# Mutants of a minibinder designed against lactococcin A immunity protein

The target was the lactococcin A immunity protein of Ligilactobacillus acidipiscis.

Target sequence: MKRNKAAEDIAKDINSLLQDAITEDERTLLIAAKRRLDKKEYLPKIVGGLKGDLTPLATGRKLSPQVSKFYLKLLNSKYSDKGLGRGLFAVWGNSF

Starting binder sequence: QQELSEVVRAFQTLFELFIQFFEENAKKEEEENEEEEEEAYEAFQALYREIISEAKKRGNEELAQRIKRIYERAMRFYERRKQQ

All structures and changes in binding were predicted computationally rather than measured at the bench.

## 1. F18→W/A43→G

This mutant gave a large predicted gain over the starting design and became the running best. On binder helix 1, W18 only grazed target L72, as phenylalanine had. On helix 2, A43 had rested against target L75 and N76, whereas glycine made only light contact, and binder E42 gained a hydrogen bond to target N76. Removing the methyl group may have let helix 2 settle more favorably, although neither mutation was tested alone.

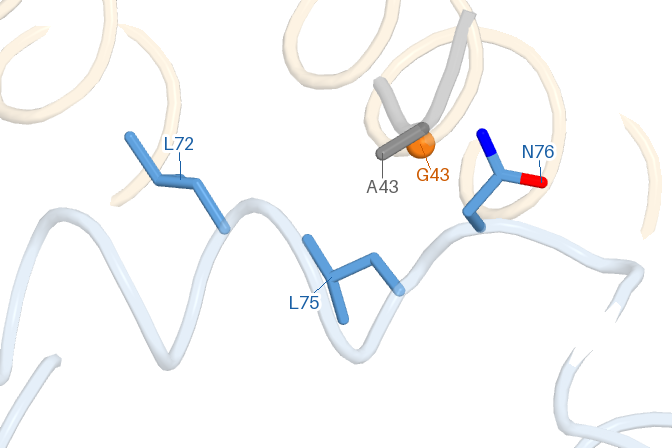
Binder A43→G beside target L72, L75 and N76, with the old side chain in gray, the new in orange and target residues in blue. Here and below, any dashes link polar atoms that lie close in one sampled model; only those that persist from model to model count as bonds in the text.

## 2. E16→S/E37→L/L47→E

These mutations were predicted to diminish binding greatly and were discarded. The complex could not be modelled reliably. Previously, binder E16 had formed a salt bridge with target R61, binder L47 had lain against target W92, and binder E37 had made no lasting contact. Placing a carboxylate in the nonpolar setting of position 47 was a plausible cost.

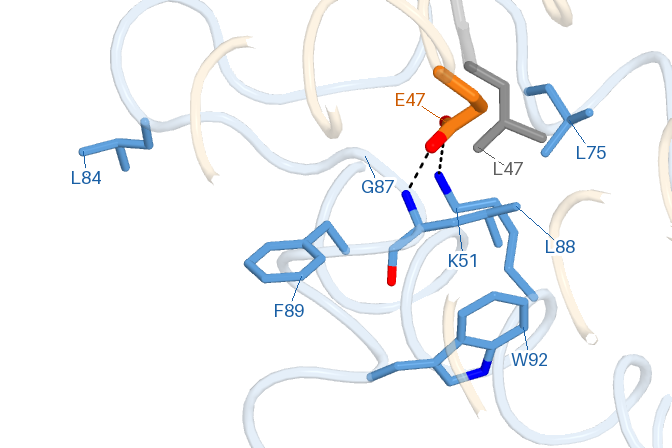
Binder L47→E, shown with target L75, L84, L88, F89 and W92.

## 3. V7→G/W18→F/G43→A

The mutant came out behind in the prediction and was not kept. Binder V7, on helix 1, had nestled against target W92, S95 and F96, while glycine offered backbone hydrogen bonds to the first two. The restored F18 and A43 met target L72 and L75, respectively, but binder L14 lost target Y71 and binder L47 lost target W92. Because both earlier favorable mutations were reversed, the loss could not be assigned to G7.

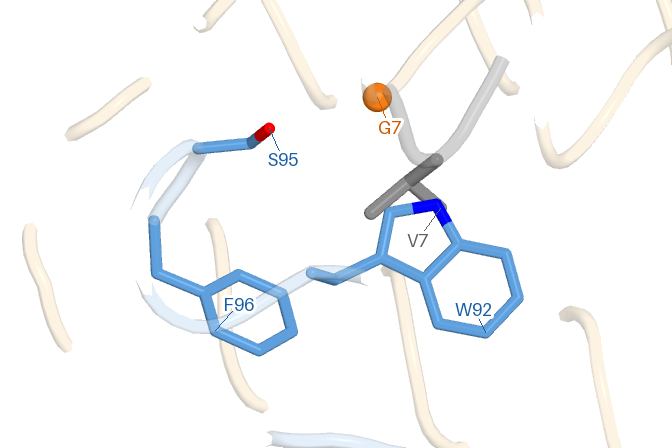
Binder V7→G beside target W92, S95 and F96.

## 4. E39→R/E54→V/L63→A

A large predicted loss left the running best unchanged. No dependable binding mode emerged. Binder E39 had contacted target K73 and paired with target K78, so arginine probably brought repulsion. Binder E54 and L63, on helices 2 and 3, had both touched target F96, and shorter side chains may have left that ring poorly covered.

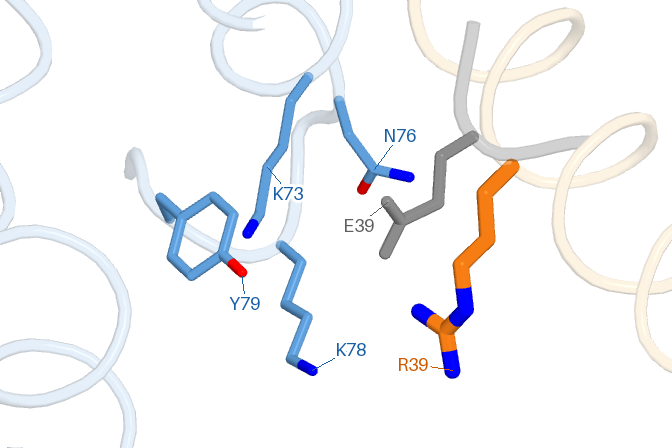
Binder E39→R with target K73, N76, K78 and Y79.

## 5. A10→H/E24→W

This pair was predicted to destabilize the complex and was dropped. On helix 1, H10 kept alanine's contact with target W92, added a hydrogen bond to it and reached target T59. Binder W24 found target P65 and Q66, where glutamate had lacked a regular partner. Despite further gains elsewhere, binder T13, L14 and F21 lost target T59, W92 and L72, respectively. The added bulk may have disturbed more useful packing than it created.

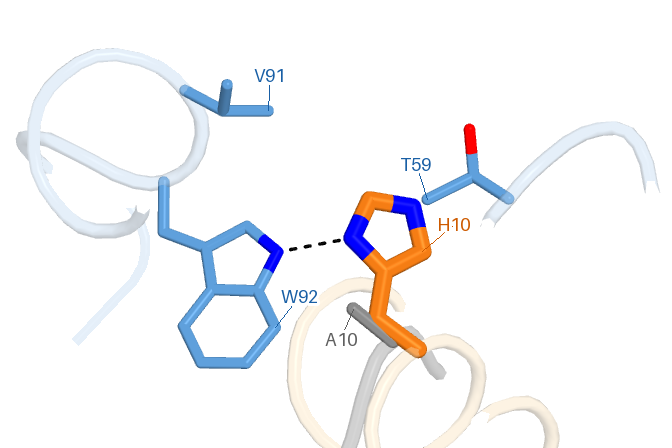
Binder A10→H near target T59, V91 and W92.

## 6. L14→F/A40→N/E42→D/E50→D

The mutant fell far behind in the prediction and was set aside. Its placement on the target was uncertain. Binder L14 had fitted among target T59, Y71 and W92, a space possibly unsuited to a rigid ring. Binder E42 and E50 had hydrogen-bonded to target N76 and the G83 backbone, which the shorter aspartates might not reach. Binder A40 had made no persistent contact.

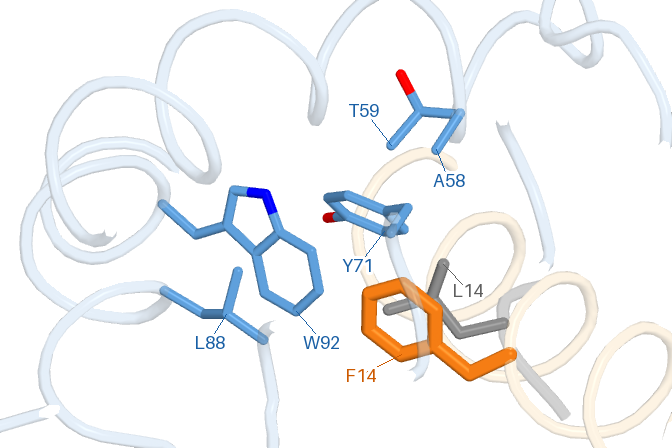
Binder L14→F among target A58, T59, Y71, L88 and W92.

## 7. L14→M/L47→W/E54→L

Binding was predicted to diminish sharply, so the running best stood. With no trustworthy model of the complex, only the former contacts offered clues. Binder L14 and L47 had both leaned on target W92, from helices 1 and 2, and binder E54 on target F96. All three replacements were hydrophobic, suggesting that nonpolar character alone was insufficient around these rings and that shape also mattered.

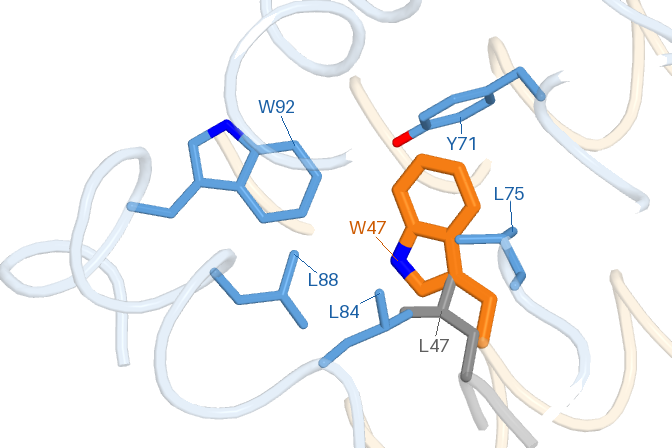
Binder L47→W with target Y71, L75, L84, L88 and W92.

## 8. E16→S/F21→L

These helix 1 mutations produced a predicted loss and were not adopted. Binder S16 merely brushed target R61, giving up the glutamate's salt bridge, while L21 preserved phenylalanine's contacts with target K69 and L72. Binder L47 also parted from target W92. Either missing interaction could have contributed.

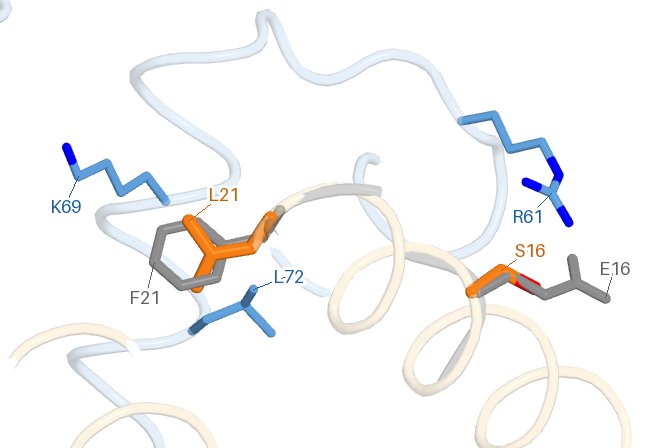
Binder F21→L and E16→S beside target R61, K69 and L72.

## 9. E16→S/W18→L/F21→L/A46→S

This combination was predicted to boost binding greatly and became the running best. On helix 2, A46 had scarcely reached target L75 and S77, whereas serine sat against target N76 and S77 and hydrogen-bonded to the S77 backbone. Binder S16 now hydrogen-bonded to target R61, binder L21 retained target K69, and position 18 still only skimmed target L72. Binder A40 and L47 gained packing against target L72 and L75, respectively.

Comparison with mutant 8 showed that adding W18→L/A46→S reversed the outcome. A small hydroxyl side chain satisfying the target backbone was an attractive explanation, but removal of the bulky tryptophan may also have helped.

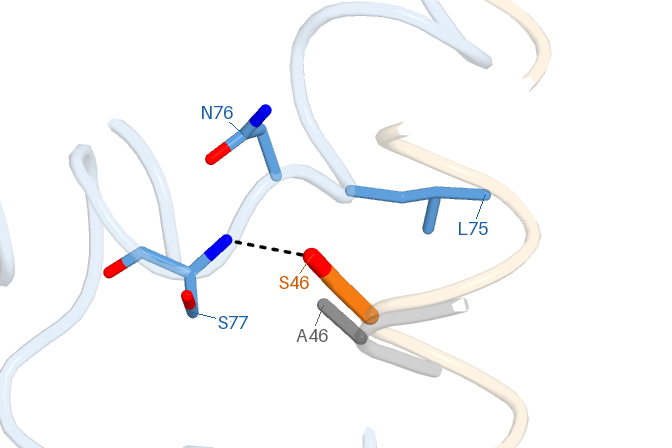
Binder A46→S next to target L75, N76 and S77.

## 10. T13→S/L17→I/E39→D/R58→K

Here the result was a predicted loss, and the mutations were not retained. Binder S13 kept target R61 but lost T59, consistent with removal of threonine's methyl group. Position 17 moved from target A58 to P65, S68 and K69. Binder D39 exchanged target K73 for a backbone hydrogen bond to N76 and a salt bridge with K78, while binder K58 lacked arginine's hydrogen bond to the target F96 backbone. The new contacts apparently did not repay those surrendered.

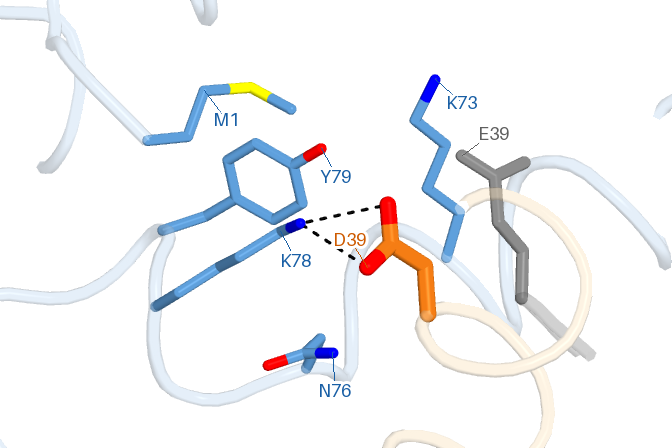
Binder E39→D with target K73, N76, K78 and Y79.

## 11. L14→V/L17→M/L47→R/E54→D

The mutant was predicted to destabilize the complex severely and was rejected. The binder shifted, with V14 losing target Y71 and M17 spreading from target A58 onto S68, Y71 and L72. Binder R47 only grazed target L75 and W92, a hydrophobic patch that leucine had occupied and that probably disfavored a charge. Binder D54 moved to target L88, and both it and binder R58 lost target F96.

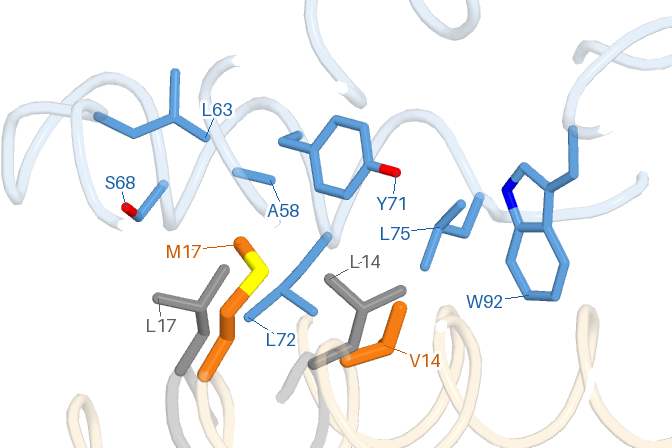
Binder L17→M and L14→V among target A58, S68, Y71, L72 and L75.

## 12. L18→N/E39→Q/E50→D/E54→D

This set came out far behind in the prediction and was not carried forward. No convincing arrangement of the complex was found. On helix 2, E50 had lain against target G83 and L84, and E54 against target F96, so shortening both may have removed packing supplied by their methylene groups. The other mutations neutralized a charge beside target K73 and put a polar amide near target L72.

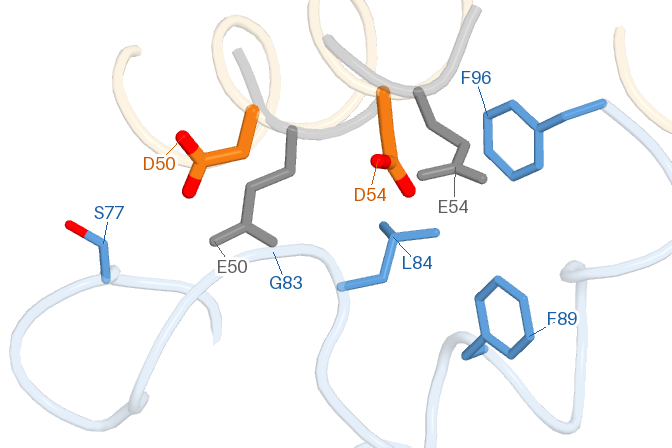
Binder E54→D and E50→D, laid onto the earlier design's pose, with target G83, L84, F89 and F96.

## 13. L4→F/L14→K/E36→R/E54→L

The predicted loss was large, and the running best was retained. The binder could not be placed with confidence. Its E36 had formed a salt bridge with target K69, which arginine would be expected to repel, and K14 introduced a charge where leucine had met target Y71. Binder E54 had contacted target F96, while L4, in a loop, had been peripheral.

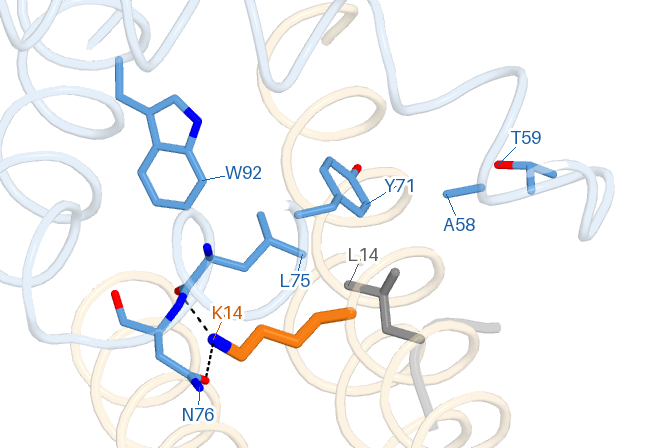
Binder L14→K with target A58, T59, Y71, L75 and W92.

## 14. E42→R/S46→V/E50→N

These helix 2 mutations were predicted to diminish binding and were dropped. Lacking a hydroxyl, V46 lost the hydrogen bond to the target S77 backbone and settled against target L75. Position 50 left target G83 and L84 for F89, while position 42 stayed in marginal contact with target N76. The binder also moved, separating its L14 from target Y71, which suggested that the original helix 2 contacts helped to hold it in register.

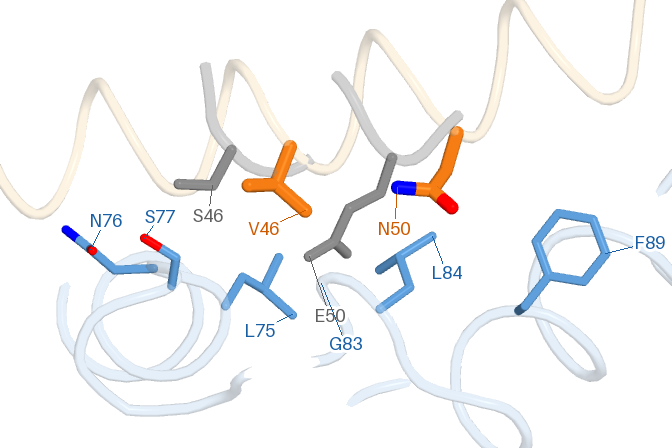
Binder S46→V and E50→N beside target L75, S77, G83, L84 and F89.

## 15. A10→Q/S46→A/E54→Q

The prediction put this mutant far behind the running best, which remained in place. Binder Q10 kept target T59 but lost W92, binder A46 gave up the hydrogen bond to target S77, and binder Q54 had no stable partner. Target F96 also lost its packing with binder V7 and its backbone hydrogen bond with binder R58. Several anchoring points thus seemed to loosen together.

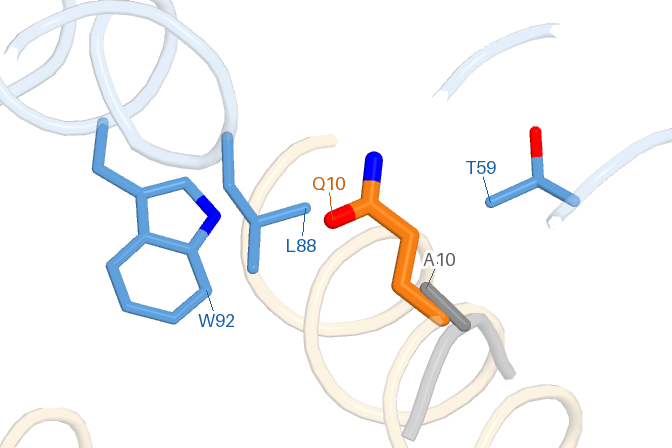
Binder A10→Q near target T59, L88 and W92.

## 16. V7→L/Q12→R/F77→E

This mutant was predicted to stabilize the complex and became the running best. Like valine, binder L7 lay against target W92, S95 and F96, and its extra carbon may have filled that site more fully. Binder positions 12 and 77 had no sustained target contact before or after. Binder L18 closed onto target L72, while binder R58 lost its hydrogen bond to target G93. These contacts did not clearly explain the gain.

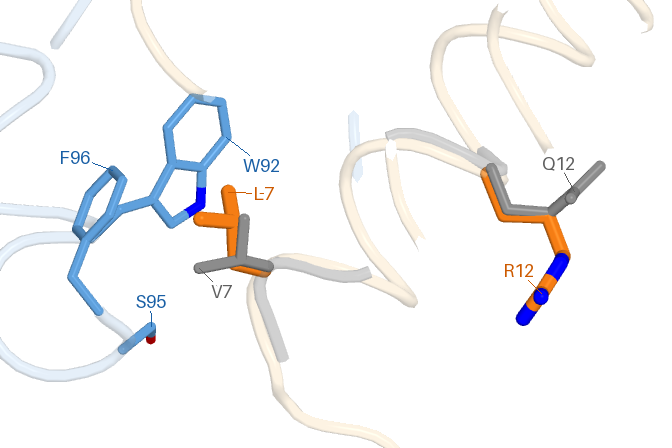
Binder V7→L and Q12→R, shown with target W92, S95 and F96.

## 17. S16→T/L17→V/S46→H/N60→G

A large predicted loss ruled out this combination. The modelled complex was too uncertain to interpret. Binder S16 and L17 had engaged target R61 and A58, and their β-branched replacements were possibly less compatible with helix 1. Histidine may have been too large to reproduce the bond between binder S46 and the target S77 backbone. Binder loop residue N60 had only brushed target F96.

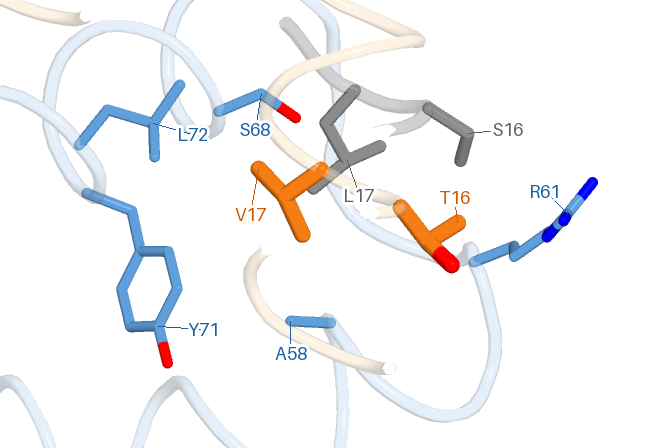
Binder L17→V and S16→T with target A58, R61, S68, Y71 and L72.

## 18. L14→V/E24→Y/S46→Y/L47→M

The mutations were predicted to diminish binding substantially and were discarded. In a displaced binding mode, V14 met target L75 instead of A58 and Y71. Binder Y46 touched target S77 without the hydrogen bond, binder M47 kept target W92 but lost L75, and binder Y24 hardly reached target K69. Binder L7 also separated from target W92 and S95, suggesting that altered shapes in the center disturbed packing farther along the helix.

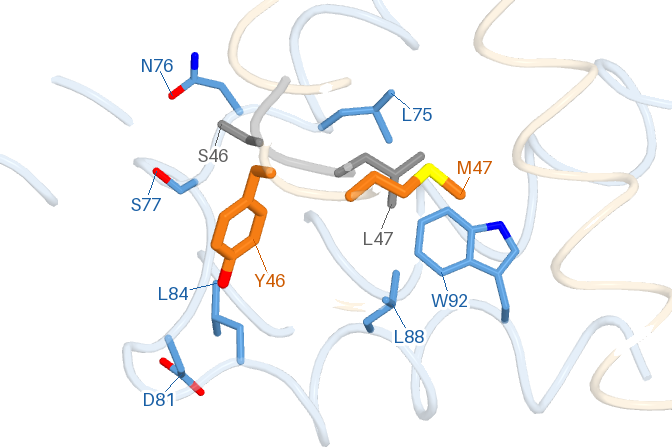
Binder S46→Y and L47→M among target L75, N76, S77 and W92.

## 19. E42→T/S46→T/I51→L/R58→Y

This mutant came out far behind in the prediction and was not kept. Although it retained a hydroxyl, binder T46 lost the bond to target S77, perhaps because its methyl group hindered the approach. Position 51 switched from target F96 to F89, and binder Y58 lost arginine's contact with target F96. Binder E50 left target G83 and L84, while position 42 remained marginal.

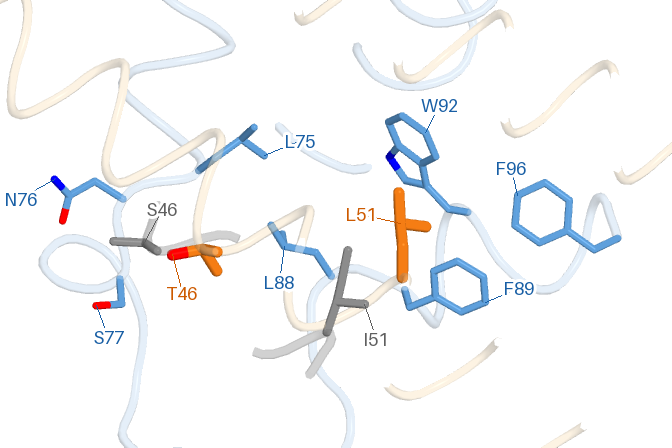
Binder S46→T and I51→L with target L75, S77, F89 and F96.

## Final design and preferences of the target

Mutant 16 was the overall best, with a large predicted gain over the start. It carried V7→L/Q12→R/E16→S/F18→L/F21→L/A43→G/A46→S/F77→E, and its interface was modelled with confidence.

Final binder sequence: QQELSELVRAFRTLFSLLIQLFEENAKKEEEENEEEEEEAYEGFQSLYREIISEAKKRGNEELAQRIKRIYERAMREYERRKQQ

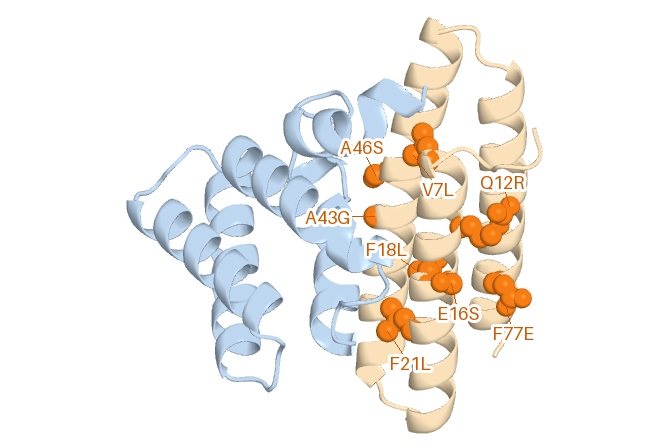
The whole final complex, with the target in pale blue, the binder in pale orange and side chains that differ from the start as orange spheres.

Because mutations always came in groups, preferences at single positions remained inferences. The predictions favored aliphatic binder residues over the target's hydrophobic surface: L7 against target W92 and F96, a small A10 against target T59 and W92, L14 against target A58 and Y71, and L47 against target L75 and W92. Binder I51, E54, R58 and L63 together surrounded target F96, and binder L18 covered target L72.

Beside target residues 75 to 77, the predictions favored small binder residues, with glycine at 43 and a serine at 46 that hydrogen-bonded to the target backbone. They also favored long glutamates at binder positions 50 and 54. The target's basic residues were met by acidic or polar partners, with binder E36, E39 and S16 facing target K69, K73 and R61, respectively.

The predictions disfavored mutants that enlarged binder A10, replaced binder S46, or put arginine opposite the target's lysines. Every mutant that altered binder L14, L47 or E54 gave a large predicted loss, even when the replacement was chemically similar.